The starting design was a 63-residue minibinder with three helices, and it had no clearly predicted way of sitting on its target, a DUF4468 domain-containing protein. Nothing was measured in a laboratory: both the structures and the effect of each substitution were computed.

The binder began as: MKSPAEKRLERIIEEVKSKFSDDKAKRYLFGFELDAIRIFRKGGDLDEAVSYFEEMFEELASQ

The target's sequence was: MRKIQFLLATWMFAIVTCGAMPAYAQAQAQTQVPTKAQTKAAEKAGKARAKALKKEGWMTDSAEPLEIIIMHHLLKTDNYGGTGEEYVGNAQAVKNITLGGRMARSDARTQYADMNKAIVKGRINDSSKSISDEQAEAFVATYETMVMQEFDGDLRQSYTIYRPMKDGKYEVRVYFWLDADRASQARIKALQHAAAEAKLSQEVADSMSKFIKDGFKKETPAN

Structure prediction before any mutation:
Amino acid sequence: MRKIQFLLATWMFAIVTCGAMPAYAQAQAQTQVPTKAQTKAAEKAGKARAKALKKEGWMTDSAEPLEIIIMHHLLKTDNYGGTGEEYVGNAQAVKNITLGGRMARSDARTQYADMNKAIVKGRINDSSKSISDEQAEAFVATYETMVMQEFDGDLRQSYTIYRPMKDGKYEVRVYFWLDADRASQARIKALQHAAAEAKLSQEVADSMSKFIKDGFKKETPAN
Amino acid sequence: MKSPAEKRLERIIEEVKSKFSDDKAKRYLFGFELDAIRIFRKGGDLDEAVSYFEEMFEELASQ
Repeated sequence: MRKIQFLLATWMFAIVTCGAMPAYAQAQAQTQVPTKAQTKAAEKAGKARAKALKKEGWMTDSAEPLEIIIMHHLLKTDNYGGTGEEYVGNAQAVKNITLGGRMARSDARTQYADMNKAIVKGRINDSSKSISDEQAEAFVATYETMVMQEFDGDLRQSYTIYRPMKDGKYEVRVYFWLDADRASQARIKALQHAAAEAKLSQEVADSMSKFIKDGFKKETPAN
Repeated sequence: MKSPAEKRLERIIEEVKSKFSDDKAKRYLFGFELDAIRIFRKGGDLDEAVSYFEEMFEELASQ
């Protein structure tokens, strides 16, 4: 029952902290307006994606046409002037679309967590200097926890698509976006906290910070 | 003294641990925690979060 006590304490902390959202996210939403060229490019790409998805049997439950929903989503991403990265979550064989959407969000979190855990675990395993096995394990676990928490808090749902499967079940897919600058800041914050909790030296913490920045630059197009 | 929502939370945690392997249970319970944080940020409460988890568990357990 040790885990129940930990979860309850974490939830009480979350209740207290969730009441005071920072103004950063609101300010960014107020300052970004796409150009006419970016809008036209996103409109063309939205029509192309909508056509491909409809051909594969996908539907949406929104009143807006799928091509318009996708256009608005794409405008949030870096290819069309936004600052976001696209993430996709999937759920198969679900009894209804609402539960499918919840499971798809969980899938996107798991994929993100697995990627981030693998990256830092690989780096710290390659670095044997001044790090015990206990420190490495504590760092990786704490980093994963914190980066997932920030990811879920920053992740924004754009649109949901679904299609029928056998036995009256559905396949559900949800498209999300995550602001790349917020994601980068969150990973650095998570690293700094995890390094402190694991009692890593400042040298090791700085090395890991540089590695995280370099790794996500390689995963994001250089501009 | 635990609230009714807190008692339901303890129950659902035990059900997840009983139904799934240790690794799966840890993953699902952490996911439920993240869902709770998101719900709270949108103005929800613990009762809403626990109801969400109960529905998610029912679906996961049926697969």

Each design was made from the best one so far, called the parent, and compared with it. The first carried Gln63→Met at the binder's last residue, which had no assignable contacts. Predicted affinity was about the same, and the parent stayed. The binder's placement remained uncertain.

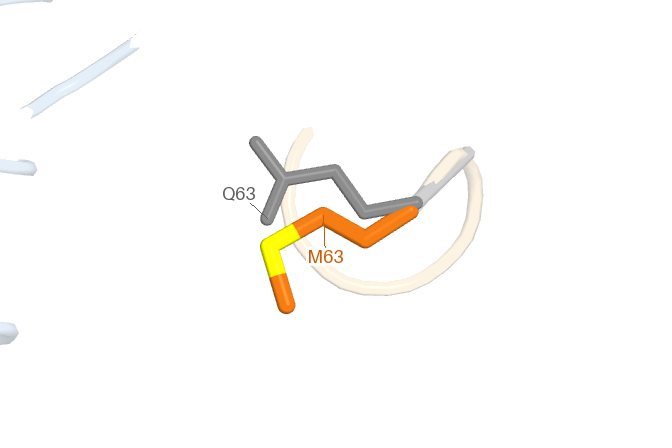
Gln63→Met, with the old binder overlaid on the new pose, the old side chain gray and the new orange; target residues, blue in close-ups, are too distant to appear. Each close-up shows one of several predicted models, with close polar atoms joined by dashes; the description keeps to bonds found in a majority of the models.

Phe32→Ala removed an aromatic ring, its partners unknown, from the binder's second helix. Predicted affinity was lower. Neither design had a reliable pose, so contacts could not explain the loss.

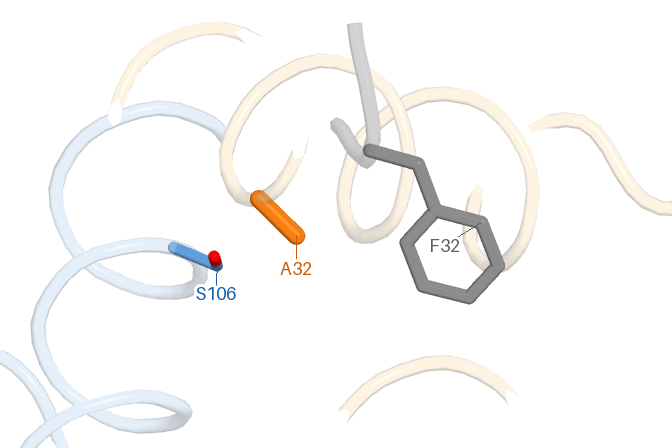
Phe32→Ala beside target Ser106.

On the same helix, Leu34→Lys put a positive charge in place of a hydrophobic side chain, again with no known partners. This lowered predicted affinity, and with the pose still unsettled, the cause stayed open.

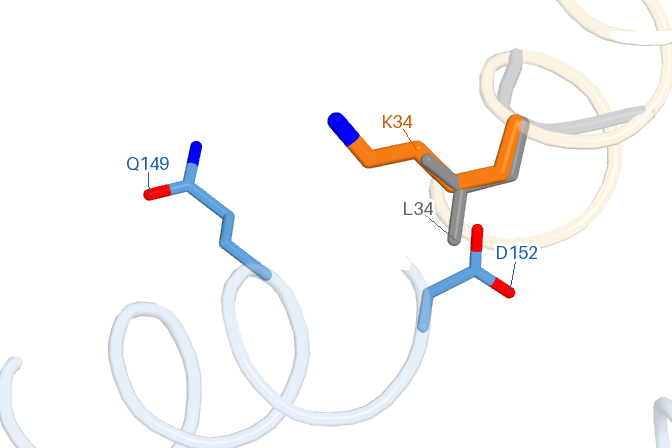
Leu34→Lys with target Gln149 and Asp152, the old binder overlaid on the new pose.

Glu59→Gln neutralized a third-helix residue whose contacts were likewise undefined. Predicted affinity was higher, and this design became the parent. The binder now took a definite position, with Gln59 hydrogen bonding to the backbone of target Ala93 and resting against target Met103. An amide can donate a hydrogen bond where a carboxylate cannot, which may have helped in this setting.

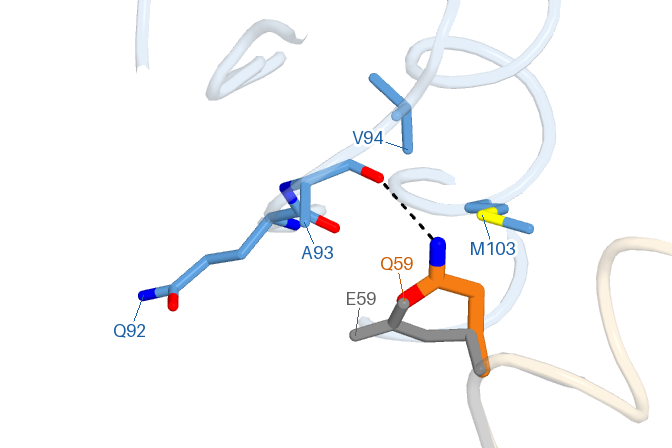
Glu59→Gln with target Gln92, Ala93, Val94 and Met103, the old binder overlaid on the new pose.

Leu46→Met changed a third-helix residue that had no consistent contact with the target. Predicted affinity hardly moved, so the parent was kept. The methionine reached target Ile15, but an added hydrophobic contact did not amount to a gain.

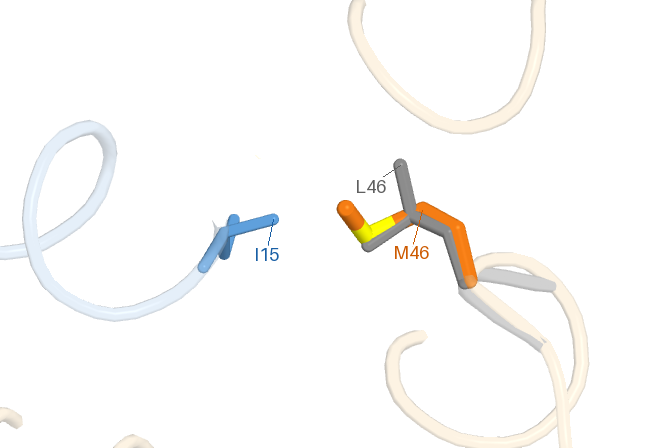
Leu46→Met with target Ile15, the old binder overlaid on the new pose.

Next came Asp35→Asn in the second helix, where the aspartate formed a salt bridge with target Arg109 while lying near the negative charge of target Asp152. Predicted affinity was far lower, and the binder lost its defined position. The salt bridge probably mattered much more than any repulsion relieved.

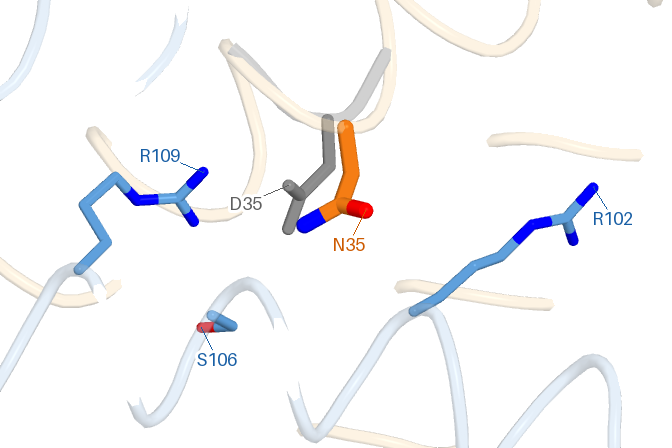
Asp35→Asn overlaid on the parent's pose, with target Arg102, Ser106 and Arg109.

Glu10→Pro + Leu34→Gln + Gln59→Phe altered all three helices. Glu10 had no regular partner, Leu34 lay against target Arg109, Gln149 and Asp152, and Gln59 met target Ala93 and Met103. Predicted affinity fell sharply, leaving no dependable pose. Proline can disrupt a helix, glutamine offers less hydrophobic surface than leucine, and a phenyl ring cannot replace an amide's hydrogen bond. Any of these could have contributed.

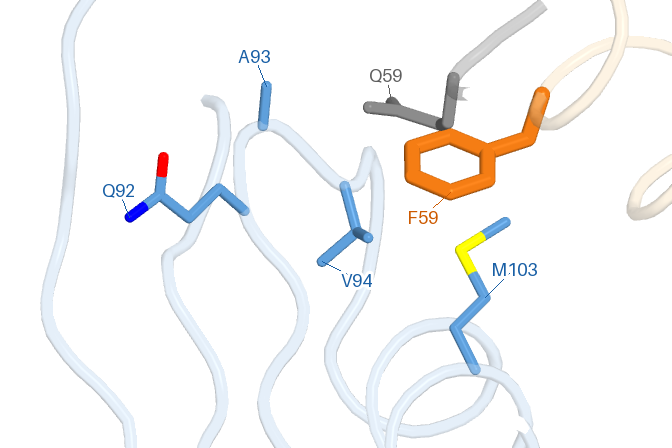
Gln59→Phe with target Gln92, Ala93, Val94 and Met103.

In Leu9→Arg + Asp35→Glu + Gln59→Asn, the old leucine only grazed target Leu8, the aspartate paired with target Arg109, and the glutamine bonded to target Ala93. The result was a much lower predicted affinity and an uncertain placement. The substitutions at 35 and 59 kept the chemistry but changed the length, so reach may have mattered, though the new arginine could equally have been responsible.

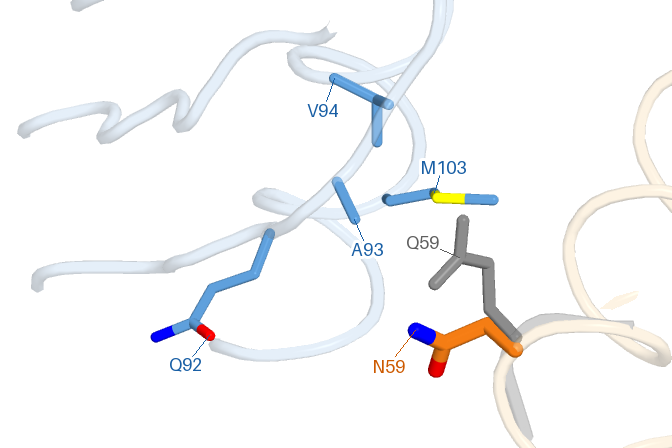
Gln59→Asn overlaid on the parent's pose, with target Gln92, Ala93, Val94 and Met103.

Leu9→Ile, by itself, reshaped the first-helix side chain that brushed target Leu8. Predicted affinity came out lower. The isoleucine lay against target Trp11, while binder Ile39 lost its contact with target Arg102. The different branching may have nudged the fit at a cost elsewhere.

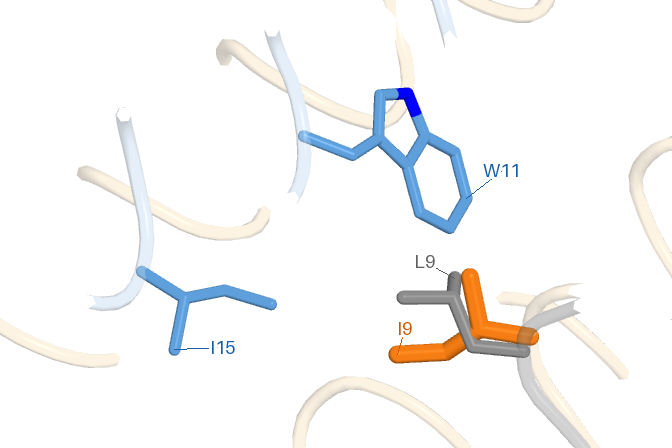
Leu9→Ile with target Trp11 and Ile15, the old binder overlaid on the new pose.

Another design combined Leu34→Ile + Ile37→Gln + Gln59→Glu. Leu34 had touched target Arg109, Gln149 and Asp152, Ile37 had no lasting contact, and Gln59 had engaged target Ala93 and Met103. Predicted affinity was essentially unchanged, and the parent stayed.

The binder had shifted, however. Ile34 kept the leucine's partners and added target Met148, Gln37 skimmed target Gln149, and Glu59 rested on target Val94 and Met103 without the hydrogen bond. Binder Glu55 gained a salt bridge to target Arg102, and binder Arg41 reached target Cys18. Meanwhile binder Arg27 left target Lys117, Glu144 and Met148, and binder Arg38 approached the like-charged target Arg109. Gains and losses apparently balanced, and glutamine at 59 was dispensable in this combination.

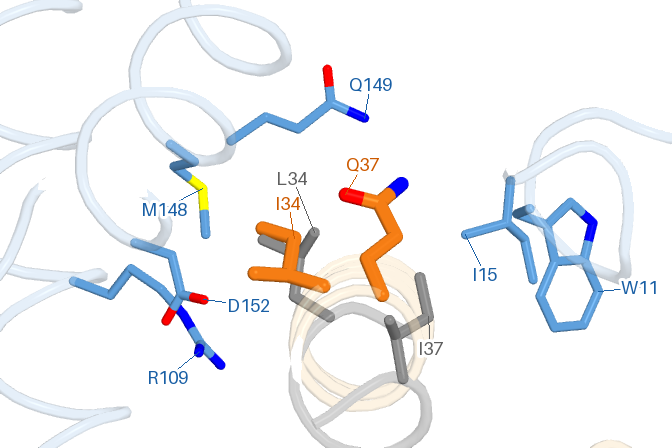
Leu34→Ile + Ile37→Gln with target Trp11, Ile15, Arg109, Met148, Gln149 and Asp152.

Gly31→Tyr added a large ring where the binder's backbone hydrogen bonded to target Arg109. Predicted affinity dropped steeply, and no clear pose remained. Glycine, having no side chain, probably allowed a close approach that tyrosine blocked.

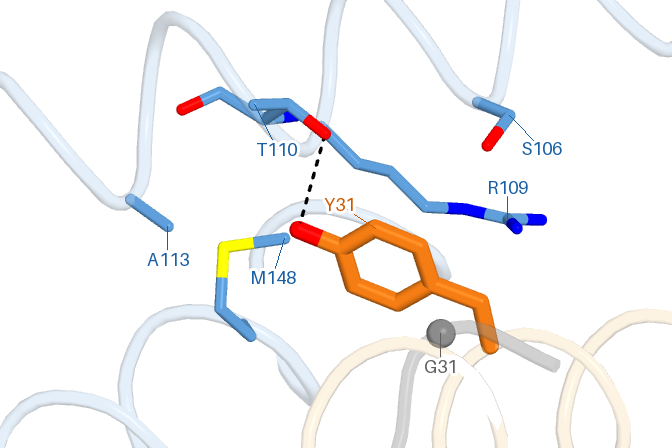
Gly31→Tyr with target Ser106, Arg109, Thr110, Ala113 and Met148.

Glu55→Gln took the charge from a third-helix residue that formed a salt bridge with target Lys95 and leaned on target Leu99. This design had a far lower predicted affinity and could not be placed reliably. Since the two side chains are nearly the same size, the missing charge was the likely cause.

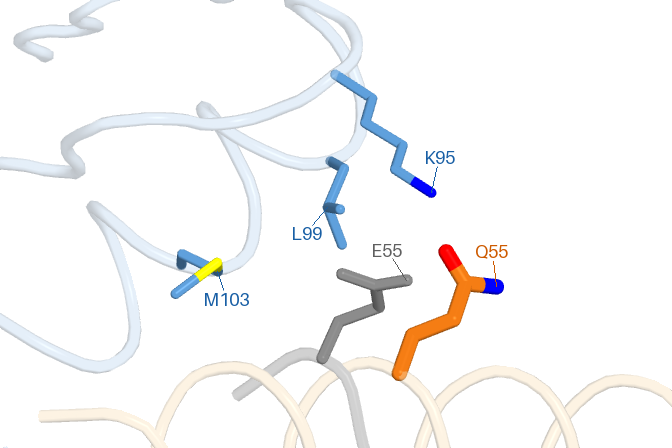
Glu55→Gln with target Lys95, Leu99 and Met103.

Arg41→Met replaced a second-helix arginine that made only glancing contact with target Met21. Predicted affinity was much lower, and the pose became uncertain. So faint a contact did not explain so large a loss.

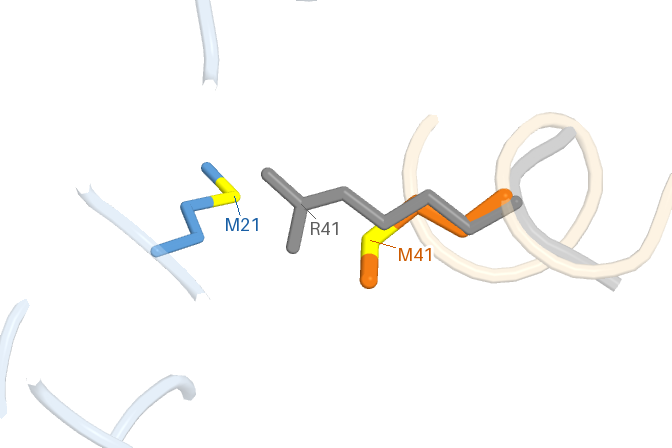
Arg41→Met overlaid on the parent's pose, with target Met21.

Arg27→Asn changed a second-helix residue in mixed surroundings. The arginine formed salt bridges with target Asp114 and Glu144 and lay on target Met148, but also sat near the positive target Lys117. Predicted affinity went down. The asparagine held no consistent contact, and the binder slid. Its third helix gained contacts with target Lys95 and Arg102, while its Phe30, Arg38 and Ile39 lost interactions with target Gln149, Asp152 and Arg102, respectively. Asparagine was probably too short to hold this end of the helix in place.

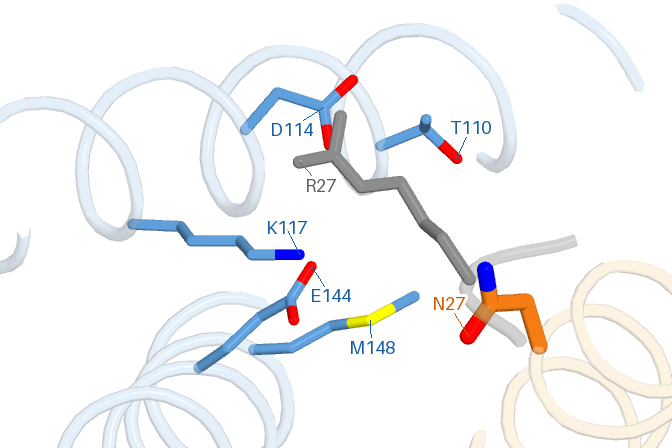
Arg27→Asn with target Thr110, Asp114, Lys117, Glu144 and Met148.

Arg27→Gln replaced the same arginine, with its two salt bridges, by an amide one carbon longer than asparagine. Predicted affinity rose, making this the new parent. Gln27 hydrogen bonded to target Asp114 and Glu144 and kept the contact with target Met148. It seemed long enough to reach the partners that asparagine missed, without bringing a positive charge near target Lys117.

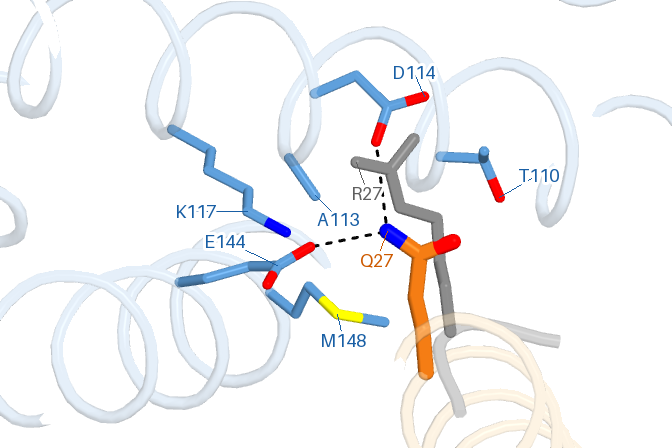
Arg27→Gln with target Thr110, Ala113, Asp114, Lys117, Glu144 and Met148.

Then came Phe40→Ile + Glu55→Asp + Met56→Phe. In the parent, Phe40 touched target Met12, Glu55 paired with target Lys95, and Met56 lay against target Met103. Predicted affinity was higher, and all three substitutions were carried forward. Ile40 just brushed target Ile15, Asp55 kept the salt bridge and touched target Leu99, and Phe56 covered target Met103 and Ser106. Broader packing with the charge preserved was a plausible reason, but no single substitution could be credited.

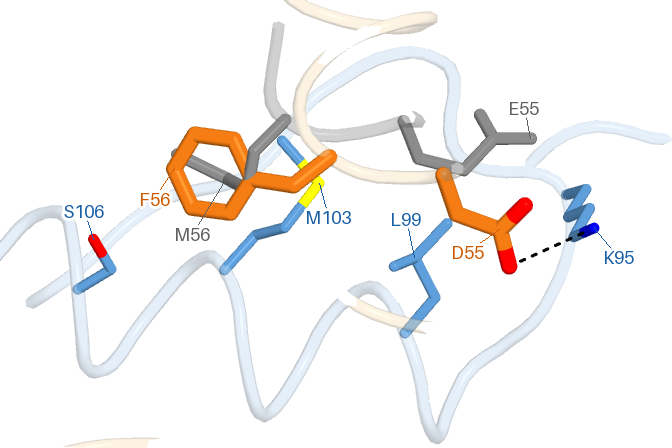
Glu55→Asp + Met56→Phe with target Lys95, Leu99, Met103 and Ser106.

Leu29→Tyr + Arg38→Trp + Ile39→Gln all lay in the second helix. Leu29 lightly touched target Trp11, and Ile39 rested on target Arg102. Arg38 held target Asp152 through a salt bridge and a hydrogen bond to its backbone, while lying against the like-charged target Arg105. Predicted affinity fell far below the parent's, and the defined pose disappeared. Losing the hold on Asp152 may have been the cause, though added bulk or poorer packing at 39 could not be excluded.

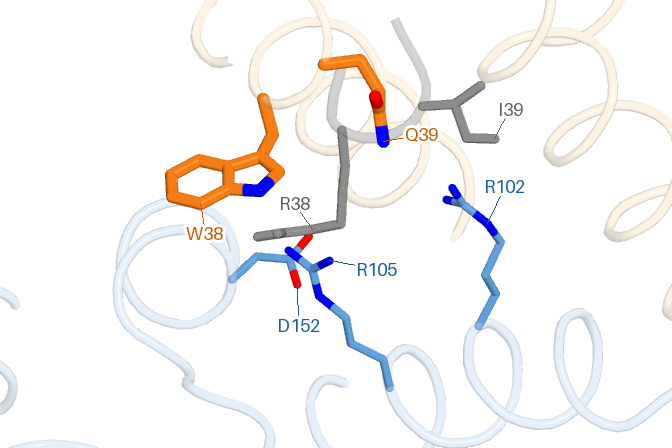
Arg38→Trp + Ile39→Gln with target Arg102, Arg105 and Asp152.

The best design overall therefore carried Arg27→Gln + Phe40→Ile + Glu55→Asp + Met56→Phe + Glu59→Gln. Its predicted affinity was far higher than the starting design's, and its interface was modelled with confidence.

Its sequence was: MKSPAEKRLERIIEEVKSKFSDDKAKQYLFGFELDAIRIIRKGGDLDEAVSYFEDFFEQLASQ

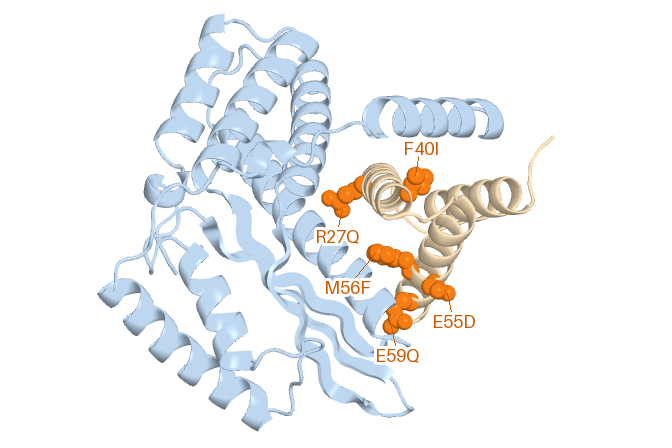
The whole final complex, with the target pale blue, the binder pale orange and the side chains that differ from the start as orange spheres.

So what did this target want from a binder? The predictions favored a second helix held close to target Arg109, with glycine at 31 for room and aspartate at 35 for the salt bridge. Beside these, they favored a hydrophobic residue at 34, against target Met148 and Gln149, and a neutral glutamine at 27, long enough to reach target Asp114 and Glu144. Binder Arg41 was worth keeping for reasons that remained unclear, and so, on less direct evidence, were Arg38 and Ile39.

On the third helix, the predictions favored a negative charge at 55 facing target Lys95, and a glutamine at 59 bonding to the backbone of target Gln92 and Ala93. A large hydrophobic residue at 56, on target Met103, belonged to the best combination. Binder Leu9 and Phe32, both against target Trp11 in the final complex, fared better than their replacements.

The substitutions to avoid, by these predictions, were adding bulk at 31, neutralizing 35 or 55, putting lysine at 34 or methionine at 41, and shortening 27 to asparagine.